# Reading a binder interface on a HAD family hydrolase

Target, a HAD family hydrolase from Burkholderiaceae (possibly one domain of it): MAIDAIVANMDSVWTAGGEDTKQAAHYVHDASLKRFLQTMRDDGYPLALVSDLDAARLNDAIADKLGDEGVTYFSSILSSGASESRYAMALHTLATPAHRVVAVSAEEGGFEEARSSGITQCVALRDALRHASAPFGRAHSYDR

Starting binder, a minibinder of 94 residues: MPVLRRRIGKAYVDVHFGPYPPRPGEKSPALFINVKLKTEKGRWESYNIILSEKGIEFVGDVDEELKEFLRELVRELAEKYKEEFEPYRKFLEA

Backbone model:
């Protein structure tokens, strides 16, 4: 199934535990993440980010992991603060039907929430990062 | 959703906005507005605004001075993009 947009949940990336793990995990993990985001931007895929973090914490975390321009990788960023599903919010901001959207998540709860909003194509973040040059060339999700 | 970009002085403000479902207890659709701006410290930050029957609502904690800037930005957007804002213009008086 062809895709036109992406909804991503990367909360485990932003909240990676421990004291200053940014240097060790950031070196390996940030390069892969930046490559994926750059490829999506170069390929013209709008990318909405969803998160349970509030806006201030999410802005800080994104800058810490991706640098001062990190938020500009995302066409919209849906932080906490509303009672609605952030996936439904993301679909509205992307103006894209759910069946043409792929959900990318590091969290199992993200797949359930994506499916509840009608998104049928779901890819684990680690798989998307592994295949950054062609992460959705052959979708791994099926209509159900 | 239309992607509208704007430059203000030397800074960039990147705005995406589009229809949003009615807020709890409301009948009219709202307008969702994502604003990316470059702060004085040089970092880009992203903020969400919902324009609804209750007026301009900020998602999450936002400094009062930044709220005033964002309210003015929303009013400027409504003047510049009159056709796109027309269904929501009445909410700016809430």
């Amino acid at each position: 199934m062809a895709i036109d947009a992406i909804v991503a949940n990367m909360d485990s990336v932003w909240t990676a535990g421990g004291e200053d793990t940014k240097q060790a995990a950031h070196y390996v993990h940030d390069a892969s993440l930046k490559r994926f985001l750059q490829t999506m931007r170069d390929d013209g895929y709008p990318l909405a980010l969803v998160s349970d973090l509030d806006a201030a914490r999410l802005n800080d975390a994104i800058a810490d992991k991706l640098g001062d321009e990190g938020v500009t990788y995302f066409s919209s960023i849906l932080s906490s603060g509303a009672s609605e599903s952030r996936y439904a919010m993301a679909l509205h901001t992307l103006a894209t039907p759910a069946h043409r959207v792929v959900a990318v998540s590091a969290e199992e709860g993200g797949f359930e929430e994506a499916r509840s909003s009608g998104i049928t194509q779901c890819v684990a973040l680690r798989d998307a990062l592994r295949h950054a040059s062609a992460p959705f060339g052959r979708a791994h999700s099926y209509d159900r | 959703m239309p992607v509208l970009r704007r430059r203000i002085g030397k800074a960039y403000v990147d705005v995406h906005f589009g229809p949003y479902p009615p807020r709890p207890g409301e009948k009219s659709p709202a307008l969702f507005i994502n604003v990316k701006l470059k702060t004085e410290k040089g970092r880009w930050e992203s903020y969400n605004i919902i324009l609804s029957e209750k007026g301009i609502e900020f998602v999450g904690d936002v400094d009062e001075e930044l709220k005033e800037f964002l309210r003015e930005l929303v009013r400027e957007l409504a003047e510049k993009y009159k056709e796109e804002f027309e269904p929501y213009r009445k909410f700016l008086e809430a």

The structures and outcomes below all come from computation; nothing here has been measured at the bench, and whether any of these designs binds is unknown.

The site on the target has three neighbouring parts. One is acidic and polar, with Asn59, Asp60, Asp68 and Glu69. The middle is an edge where Val71 and Thr72 lead into Phe74, Ser75, Ile77 and Leu78. The third joins the loop from Gly81 to Glu84 with a helix that shows Met89, His92 and Thr93.

The starting binder covers this with strands and loops. Its Arg43 pairs with Asp60, and its Trp44 lies over Glu69 and Thr72. The side chains of its Lys36 and Asn48 hydrogen-bond to the target's backbone in the middle. Its Phe32 sits against Leu78, Met89 and Thr93, its Tyr20 meets Glu84, Met89 and His92, and its Arg23 forms a salt bridge with Glu84.

Each design below changes the parent sequence, meaning the best design so far.

1. What happens when the binder takes Arg5Lys/Val59Ile? Arg5, on the first strand, has no steady contact with the target, while Val59, in a loop, rests against the target's Gly81. The design ranks higher, and both substitutions carry forward into the parent sequence. Lys5 still makes no steady contact, whereas Ile59 now reaches Ala82 as well as Gly81. The larger greasy side chain probably covers a little more of this loop, though the pair is not separated, so neither change can claim the credit.

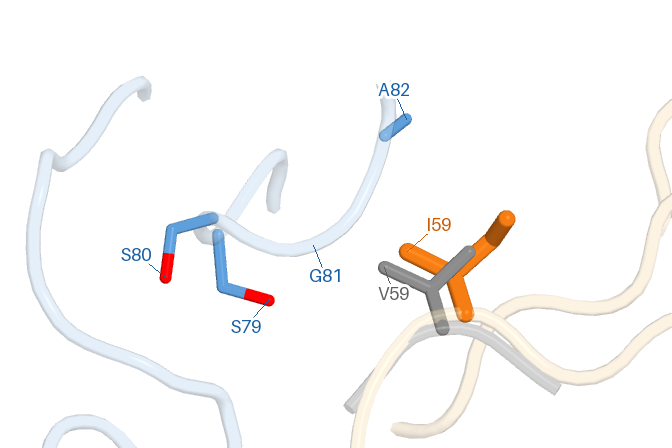
Close-up of Val59Ile, with the old side chain in gray, the new one in orange and the target's Ser79, Ser80, Gly81 and Ala82 in blue. These views use one predicted model apiece and draw its polar contacts as dashes; the description keeps to bonds found in a majority of the models.

2. How much can depend on a residue that only grazes the target? Consider Ile50Gly, on the fourth strand, where Ile50 lightly meets the target's Met89. The substitution is predicted to be severely damaging, and the parent sequence stays as it was. Gly50 has no steady contact, and two neighbours lose theirs: Pro24 with Glu84, and Trp44 with Val71. Such a light contact seems too small to account for the drop. A likelier reason is that glycine, with no side chain and a flexible backbone, weakens the strand itself.

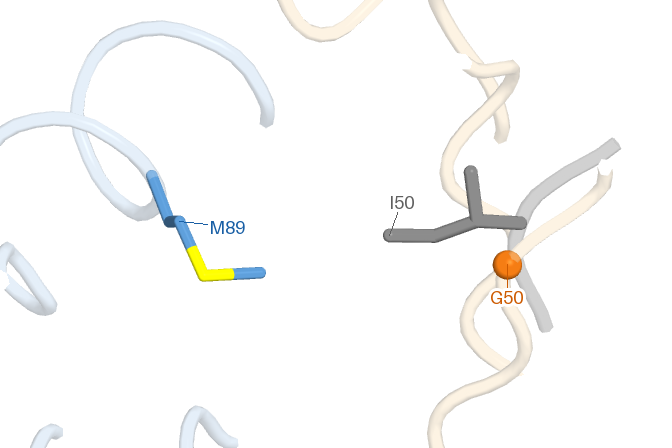
Close-up of Ile50Gly, with the target's Met89.

3. Could a positive charge serve better beside an acidic residue? Tyr20Arg tests this on the second strand, where Tyr20 lies against the target's Met89 and His92, with Glu84 nearby. The design ranks lower and is not adopted. Arg20 keeps Met89 but loses His92, while the binder's Arg23 loses its salt bridge with Glu84 and Pro24 also leaves that residue. A new hydrogen bond from the side chain of His16 to the backbone of Ser75 does not make up for this. Perhaps a second arginine disturbs the pairing that Arg23 already makes.

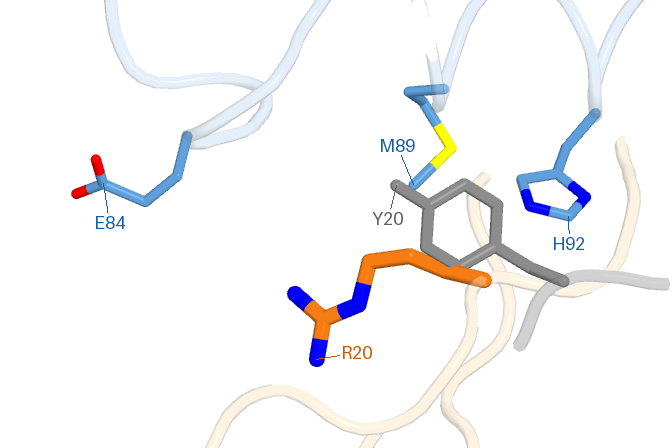
Close-up of Tyr20Arg, with the target's Glu84, Met89 and His92.

4. What do two more polar side chains do near the helix? The design is Pro24Gln/Phe32Tyr. Pro24, in a loop, touches the target's Glu84; Phe32, on the third strand, sits against Leu78 and Thr93. Together the substitutions rank lower, and the parent sequence is kept. Gln24 has no steady contact, and Tyr32 retains Thr93 but not Leu78. Ile59 also leaves Gly81, although Tyr20 gains a hydrogen bond to Glu84. The added hydroxyl may suit greasy Leu78 poorly, but the fault could equally lie with Gln24.

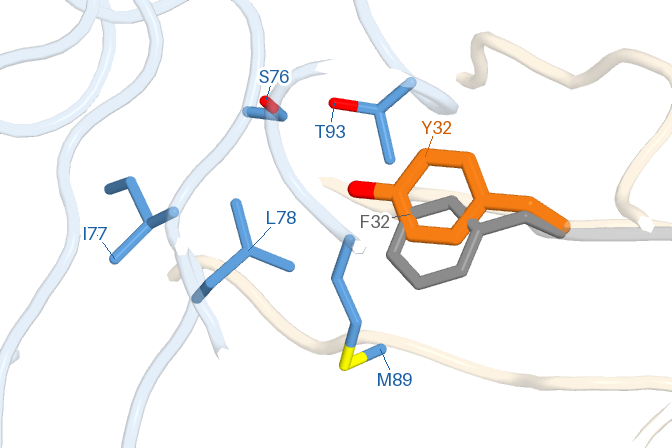
Close-up of Phe32Tyr, with the target's Ser76, Ile77, Leu78, Met89 and Thr93.

5. Does an acidic patch always reward another arginine? Glu45Arg reverses a charge on the fourth strand, where Glu45 lies against the target's Asn59, close to Asp60. The design ranks lower, so Glu45 stays. Yet Arg45 looks busier than its predecessor: it keeps Asn59, forms a salt bridge with Asp60, and its side chain hydrogen-bonds to the backbone of Ala56. Meanwhile Arg43 gains a salt bridge with Asp68 but no longer presses on Asp60. Two neighbouring arginines may repel each other, but the contacts alone do not explain the drop.

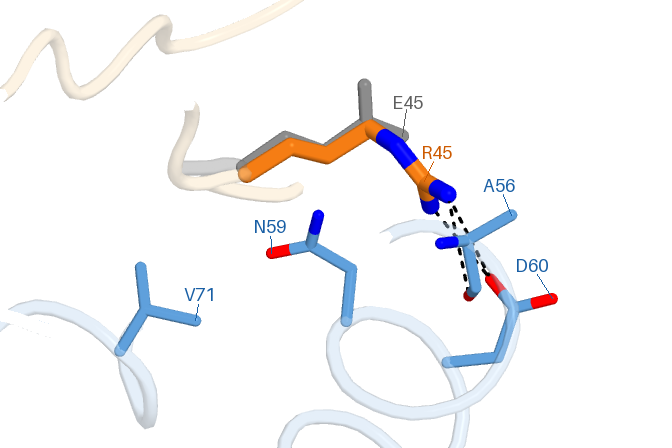
Close-up of Glu45Arg, with the target's Ala56, Asn59, Asp60 and Val71.

6. Can a residue away from the target matter? Glu26Tyr swaps an acid for a large aromatic in a loop, at a position with no steady contact to the target. The substitution is predicted to be advantageous, and Tyr26 joins the parent sequence. Tyr26 makes no steady contact either, and Trp44 even loses its contact with Val71. Nothing at the interface accounts for the gain; an effect within the binder is possible, but the contacts cannot confirm it.

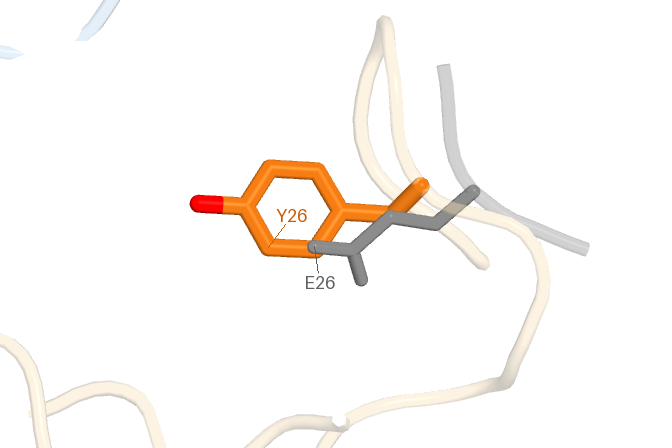
Close-up of Glu26Tyr, where no target residue is close enough to be drawn.

7. What is a single hydroxyl worth? Tyr20Phe removes one and leaves the aromatic ring. In the parent sequence, Tyr20 hydrogen-bonds to the target's Glu84 and lies against Met89 and His92. The design ranks far lower, and Tyr20 is retained. Phe20 holds on to Met89 only, and Arg43 loses its contact with Asp60 at the far end of the site. Phenylalanine cannot make the hydrogen bond to Glu84, which is the plainest reason to suspect. Together with the arginine result, this suggests that position 20 needs both the ring and the hydroxyl.

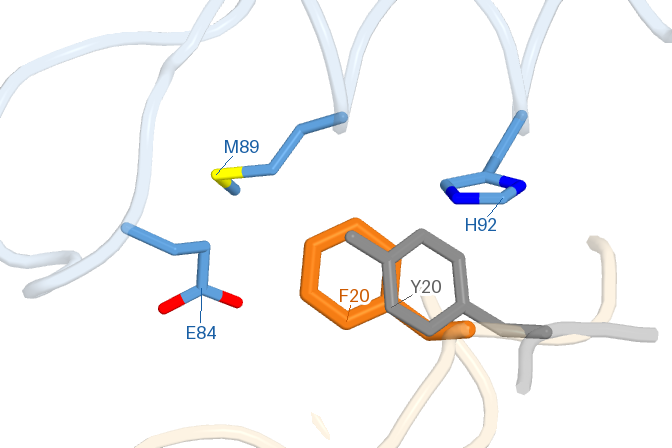
Close-up of Tyr20Phe, with the target's Glu84, Met89 and His92.

8. Is one positive side chain as good as another in the middle of the site? The design is Pro21Leu/Lys36Arg. Pro21, in a loop, rests against the target's His92. Lys36, on the third strand, lies along Val71 and Thr72, and its side chain hydrogen-bonds to the backbone of Phe74. The pair is predicted to be severely damaging and goes no further. Leu21 loses His92. Arg36 keeps the hydrogen bond and Val71, trading Thr72 for Ser75, while Trp44 gains contacts with Glu69 and Val71. The bulkier arginine may fit less well, or the lost proline may matter more; the design cannot say which.

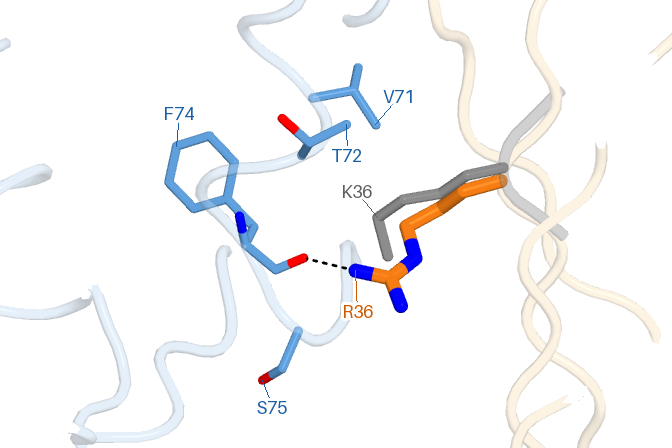
Close-up of Lys36Arg, with the target's Val71, Thr72, Phe74 and Ser75.

9. What if a charge flips at the edge of the site? In Lys41Glu/Leu66Ile, Lys41 sits in a loop and just reaches the target's Asp68, while Leu66 lies on the first helix with no steady contact. The design ranks lower, and both original residues stay. Neither Glu41 nor Ile66 makes a steady contact. Placing a negative charge near an aspartate is a reasonable suspect, since like charges repel, but a change in the helix cannot be excluded.

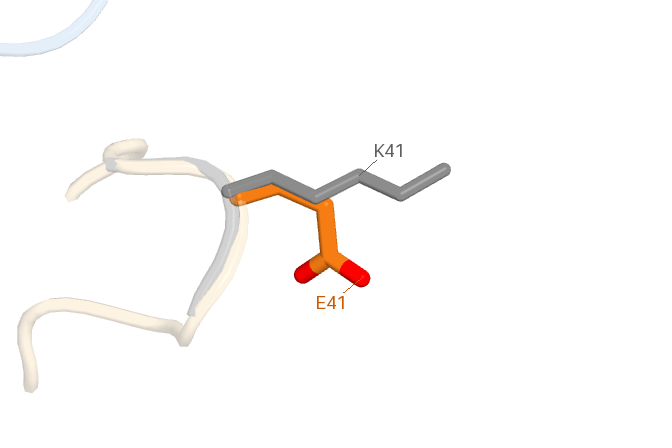
Close-up of Lys41Glu, where no target residue is close enough to be drawn.

10. If the charge stays the same, does the side chain matter? Arg23Lys asks this in the loop where Arg23 forms a salt bridge with the target's Glu84. The design ranks far lower, and Arg23 remains. Lys23 only skims Glu84. His16 gains a side-chain hydrogen bond to the backbone of Ser75, but Lys36 leaves Thr72 and Arg43 leaves Asp60. Lysine is shorter and carries its charge on a smaller group, so it probably holds Glu84 less well.

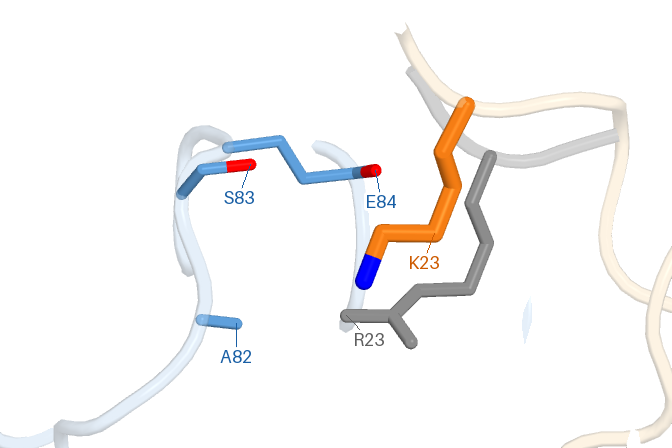
Close-up of Arg23Lys, with the target's Ala82, Ser83 and Glu84.

11. Can a little extra length help? Asn34Gln lengthens a polar side chain on the third strand, where Asn34 only brushes the target's Ser75. The substitution is predicted to be advantageous, and Gln34 enters the parent sequence. It now lies against Thr93, and Trp44 regains Val71, although Lys36 gives up Thr72. The longer side chain plausibly reaches a neighbour that asparagine could not, while staying polar beside a threonine.

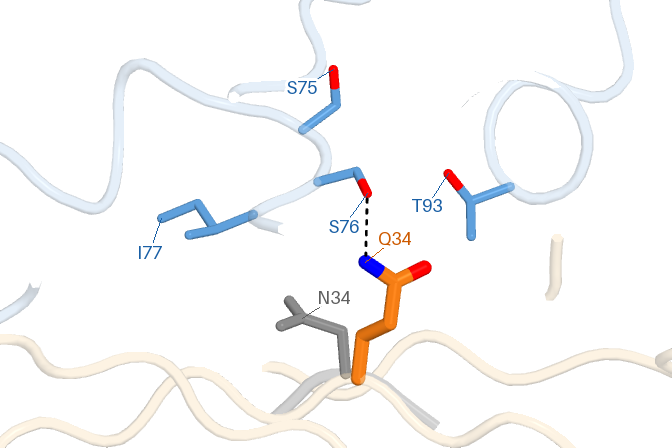
Close-up of Asn34Gln, with the target's Ser75, Ser76, Ile77 and Thr93.

12. Does position 32 need a ring, or just grease? The design is Phe32Leu/Arg75Pro. Phe32 covers the target's Leu78, Met89 and Thr93; Arg75, on the first helix, has no steady contact. The pair ranks lower and is set aside. Leu32 merely grazes Thr93, though Tyr20 gains contact with Glu84. The smaller leucine covers less, but proline also tends to break helices, so either substitution could be responsible.

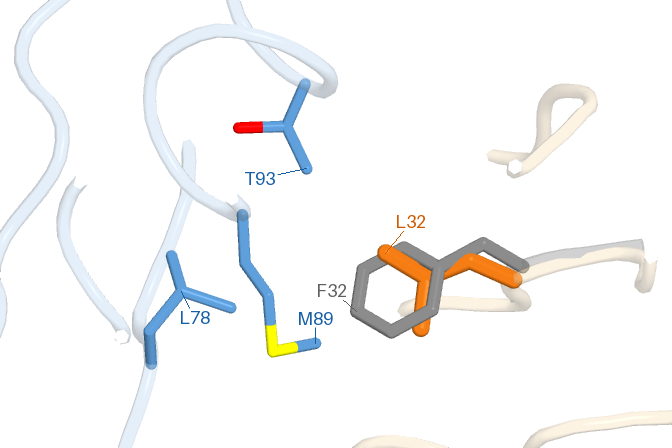
Close-up of Phe32Leu, with the target's Leu78, Met89 and Thr93.

13. And a proline in a loop instead? Asp63Pro tests a position with no steady contact to the target. The substitution is predicted to be tolerated, ranking about level with the parent sequence, which stays unchanged. Pro63 makes no steady contact either. A loop away from the interface can plausibly absorb such a change.

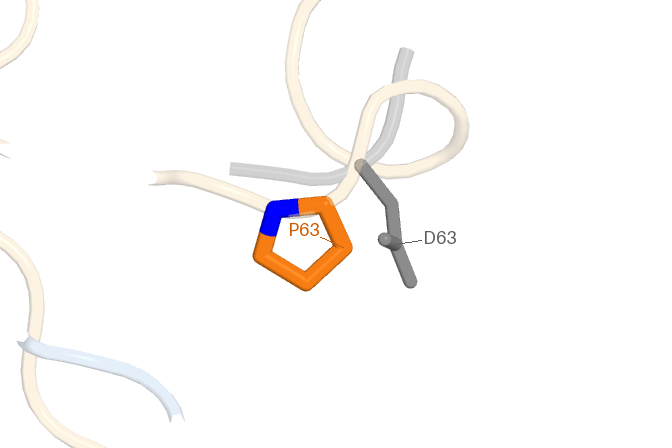
Close-up of Asp63Pro, where no target residue is close enough to be drawn.

14. What if position 32 keeps a ring but becomes more polar? Phe32His replaces the side chain that rests on the target's Leu78, Met89 and Thr93. The design ranks about the same, and Phe32 is kept. His32 still reaches all three residues, but only lightly, while Tyr20 gains contact with Glu84. The smaller, more polar ring probably covers the greasy surface less fully, yet the prediction shows no clear cost.

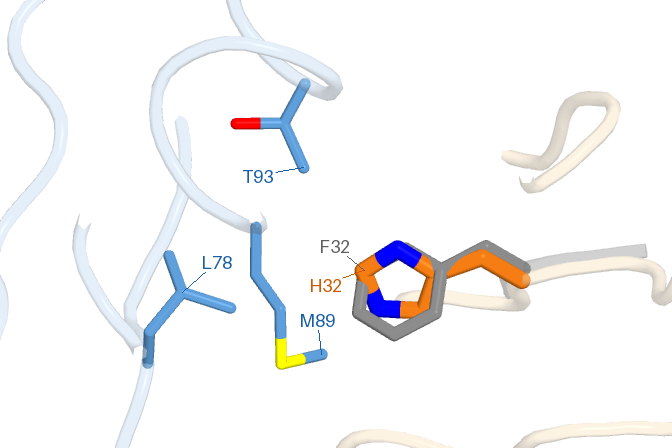
Close-up of Phe32His, with the target's Leu78, Met89 and Thr93.

15. How freely can strand residues change away from the target? Ile8Lys/Val13Leu alters the first and second strands, at positions without steady target contacts. The pair is predicted to be tolerated but is not adopted. Lys8 and Leu13 make no steady contact, and Phe32 loses Met89. As the interface otherwise holds, a neutral result is unsurprising, though opposing effects of the two could be hidden.

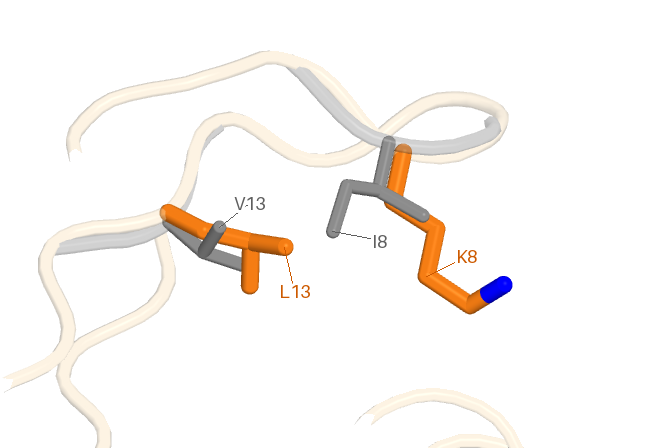
Close-up of Ile8Lys and Val13Leu, where no target residue is close enough to be drawn.

16. Must the salt bridge to Asp60 be there? Arg43Pro removes it from the fourth strand, where Arg43 also lies against the target's Asp60, Ala63 and Asp68. The design ranks about the same, and Arg43 stays in the parent sequence. Pro43 keeps Ala63 and Asp68, but Glu45 is left with its negative charge close to Asp60. A clear penalty would be easy to expect, and the contacts do not explain its absence.

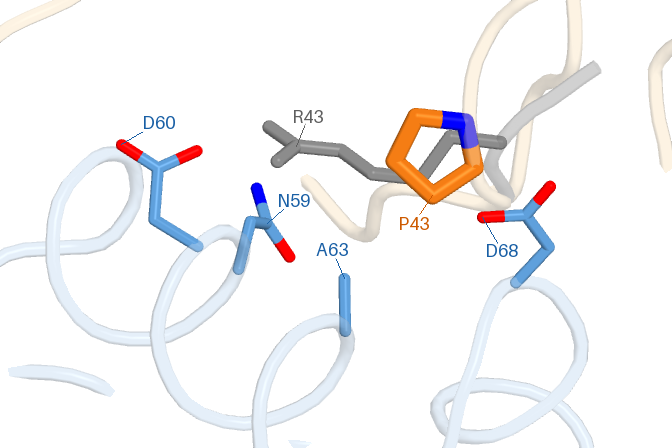
Close-up of Arg43Pro, with the target's Asn59, Asp60, Ala63 and Asp68.

The best design carries Arg5Lys, Val59Ile, Glu26Tyr and Asn34Gln, and it ranks far higher than the starting binder. Its sequence: MPVLKRRIGKAYVDVHFGPYPPRPGYKSPALFIQVKLKTEKGRWESYNIILSEKGIEFIGDVDEELKEFLRELVRELAEKYKEEFEPYRKFLEA

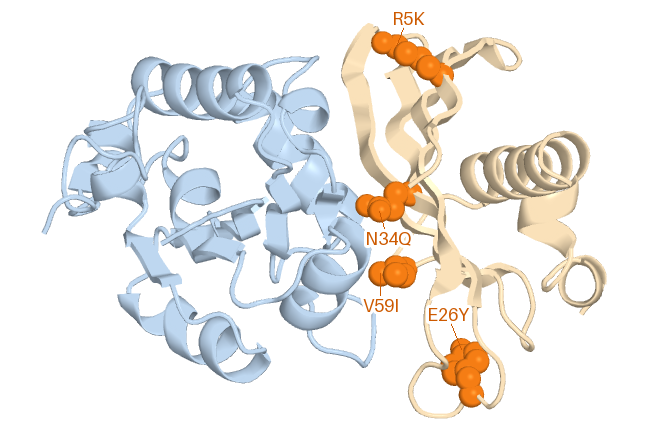
The whole final complex, with the target in pale blue, the binder in pale orange, and the side chains that differ from the start as orange spheres.

What does this target want from a binder? The predictions favor most clearly a precise match to Glu84 and the helix beside it. Position 20 favors tyrosine, whose ring meets Met89 and His92 and whose hydroxyl can reach Glu84; arginine and phenylalanine both rank lower. Position 23 favors arginine, since lysine keeps the charge but loses the salt bridge. Position 34 favors glutamine, long enough to meet Thr93.

Position 32 suits phenylalanine against Leu78, Met89 and Thr93, but histidine is tolerated, and the poorer results with tyrosine and leucine came with other changes. Position 59 appears to suit isoleucine beside Gly81 and Ala82, though it arrived with Lys5. Keeping Pro21 and Lys36 is the cautious choice, since they were only changed together.

On the acidic side, more positive charge is not automatically better: Glu45 outranks arginine, and Arg43 can become proline without clear loss. Trp44, Ser46 and Asn48 hold contacts throughout this region but were never substituted, so their importance remains untested.

What should be avoided? Glycine at position 50 is predicted to be severely damaging despite Ile50's slight contact, so strand residues deserve care even where they hardly meet the target. Tyr26 teaches the same caution from the other side: it helps in the predictions, for reasons the interface does not show.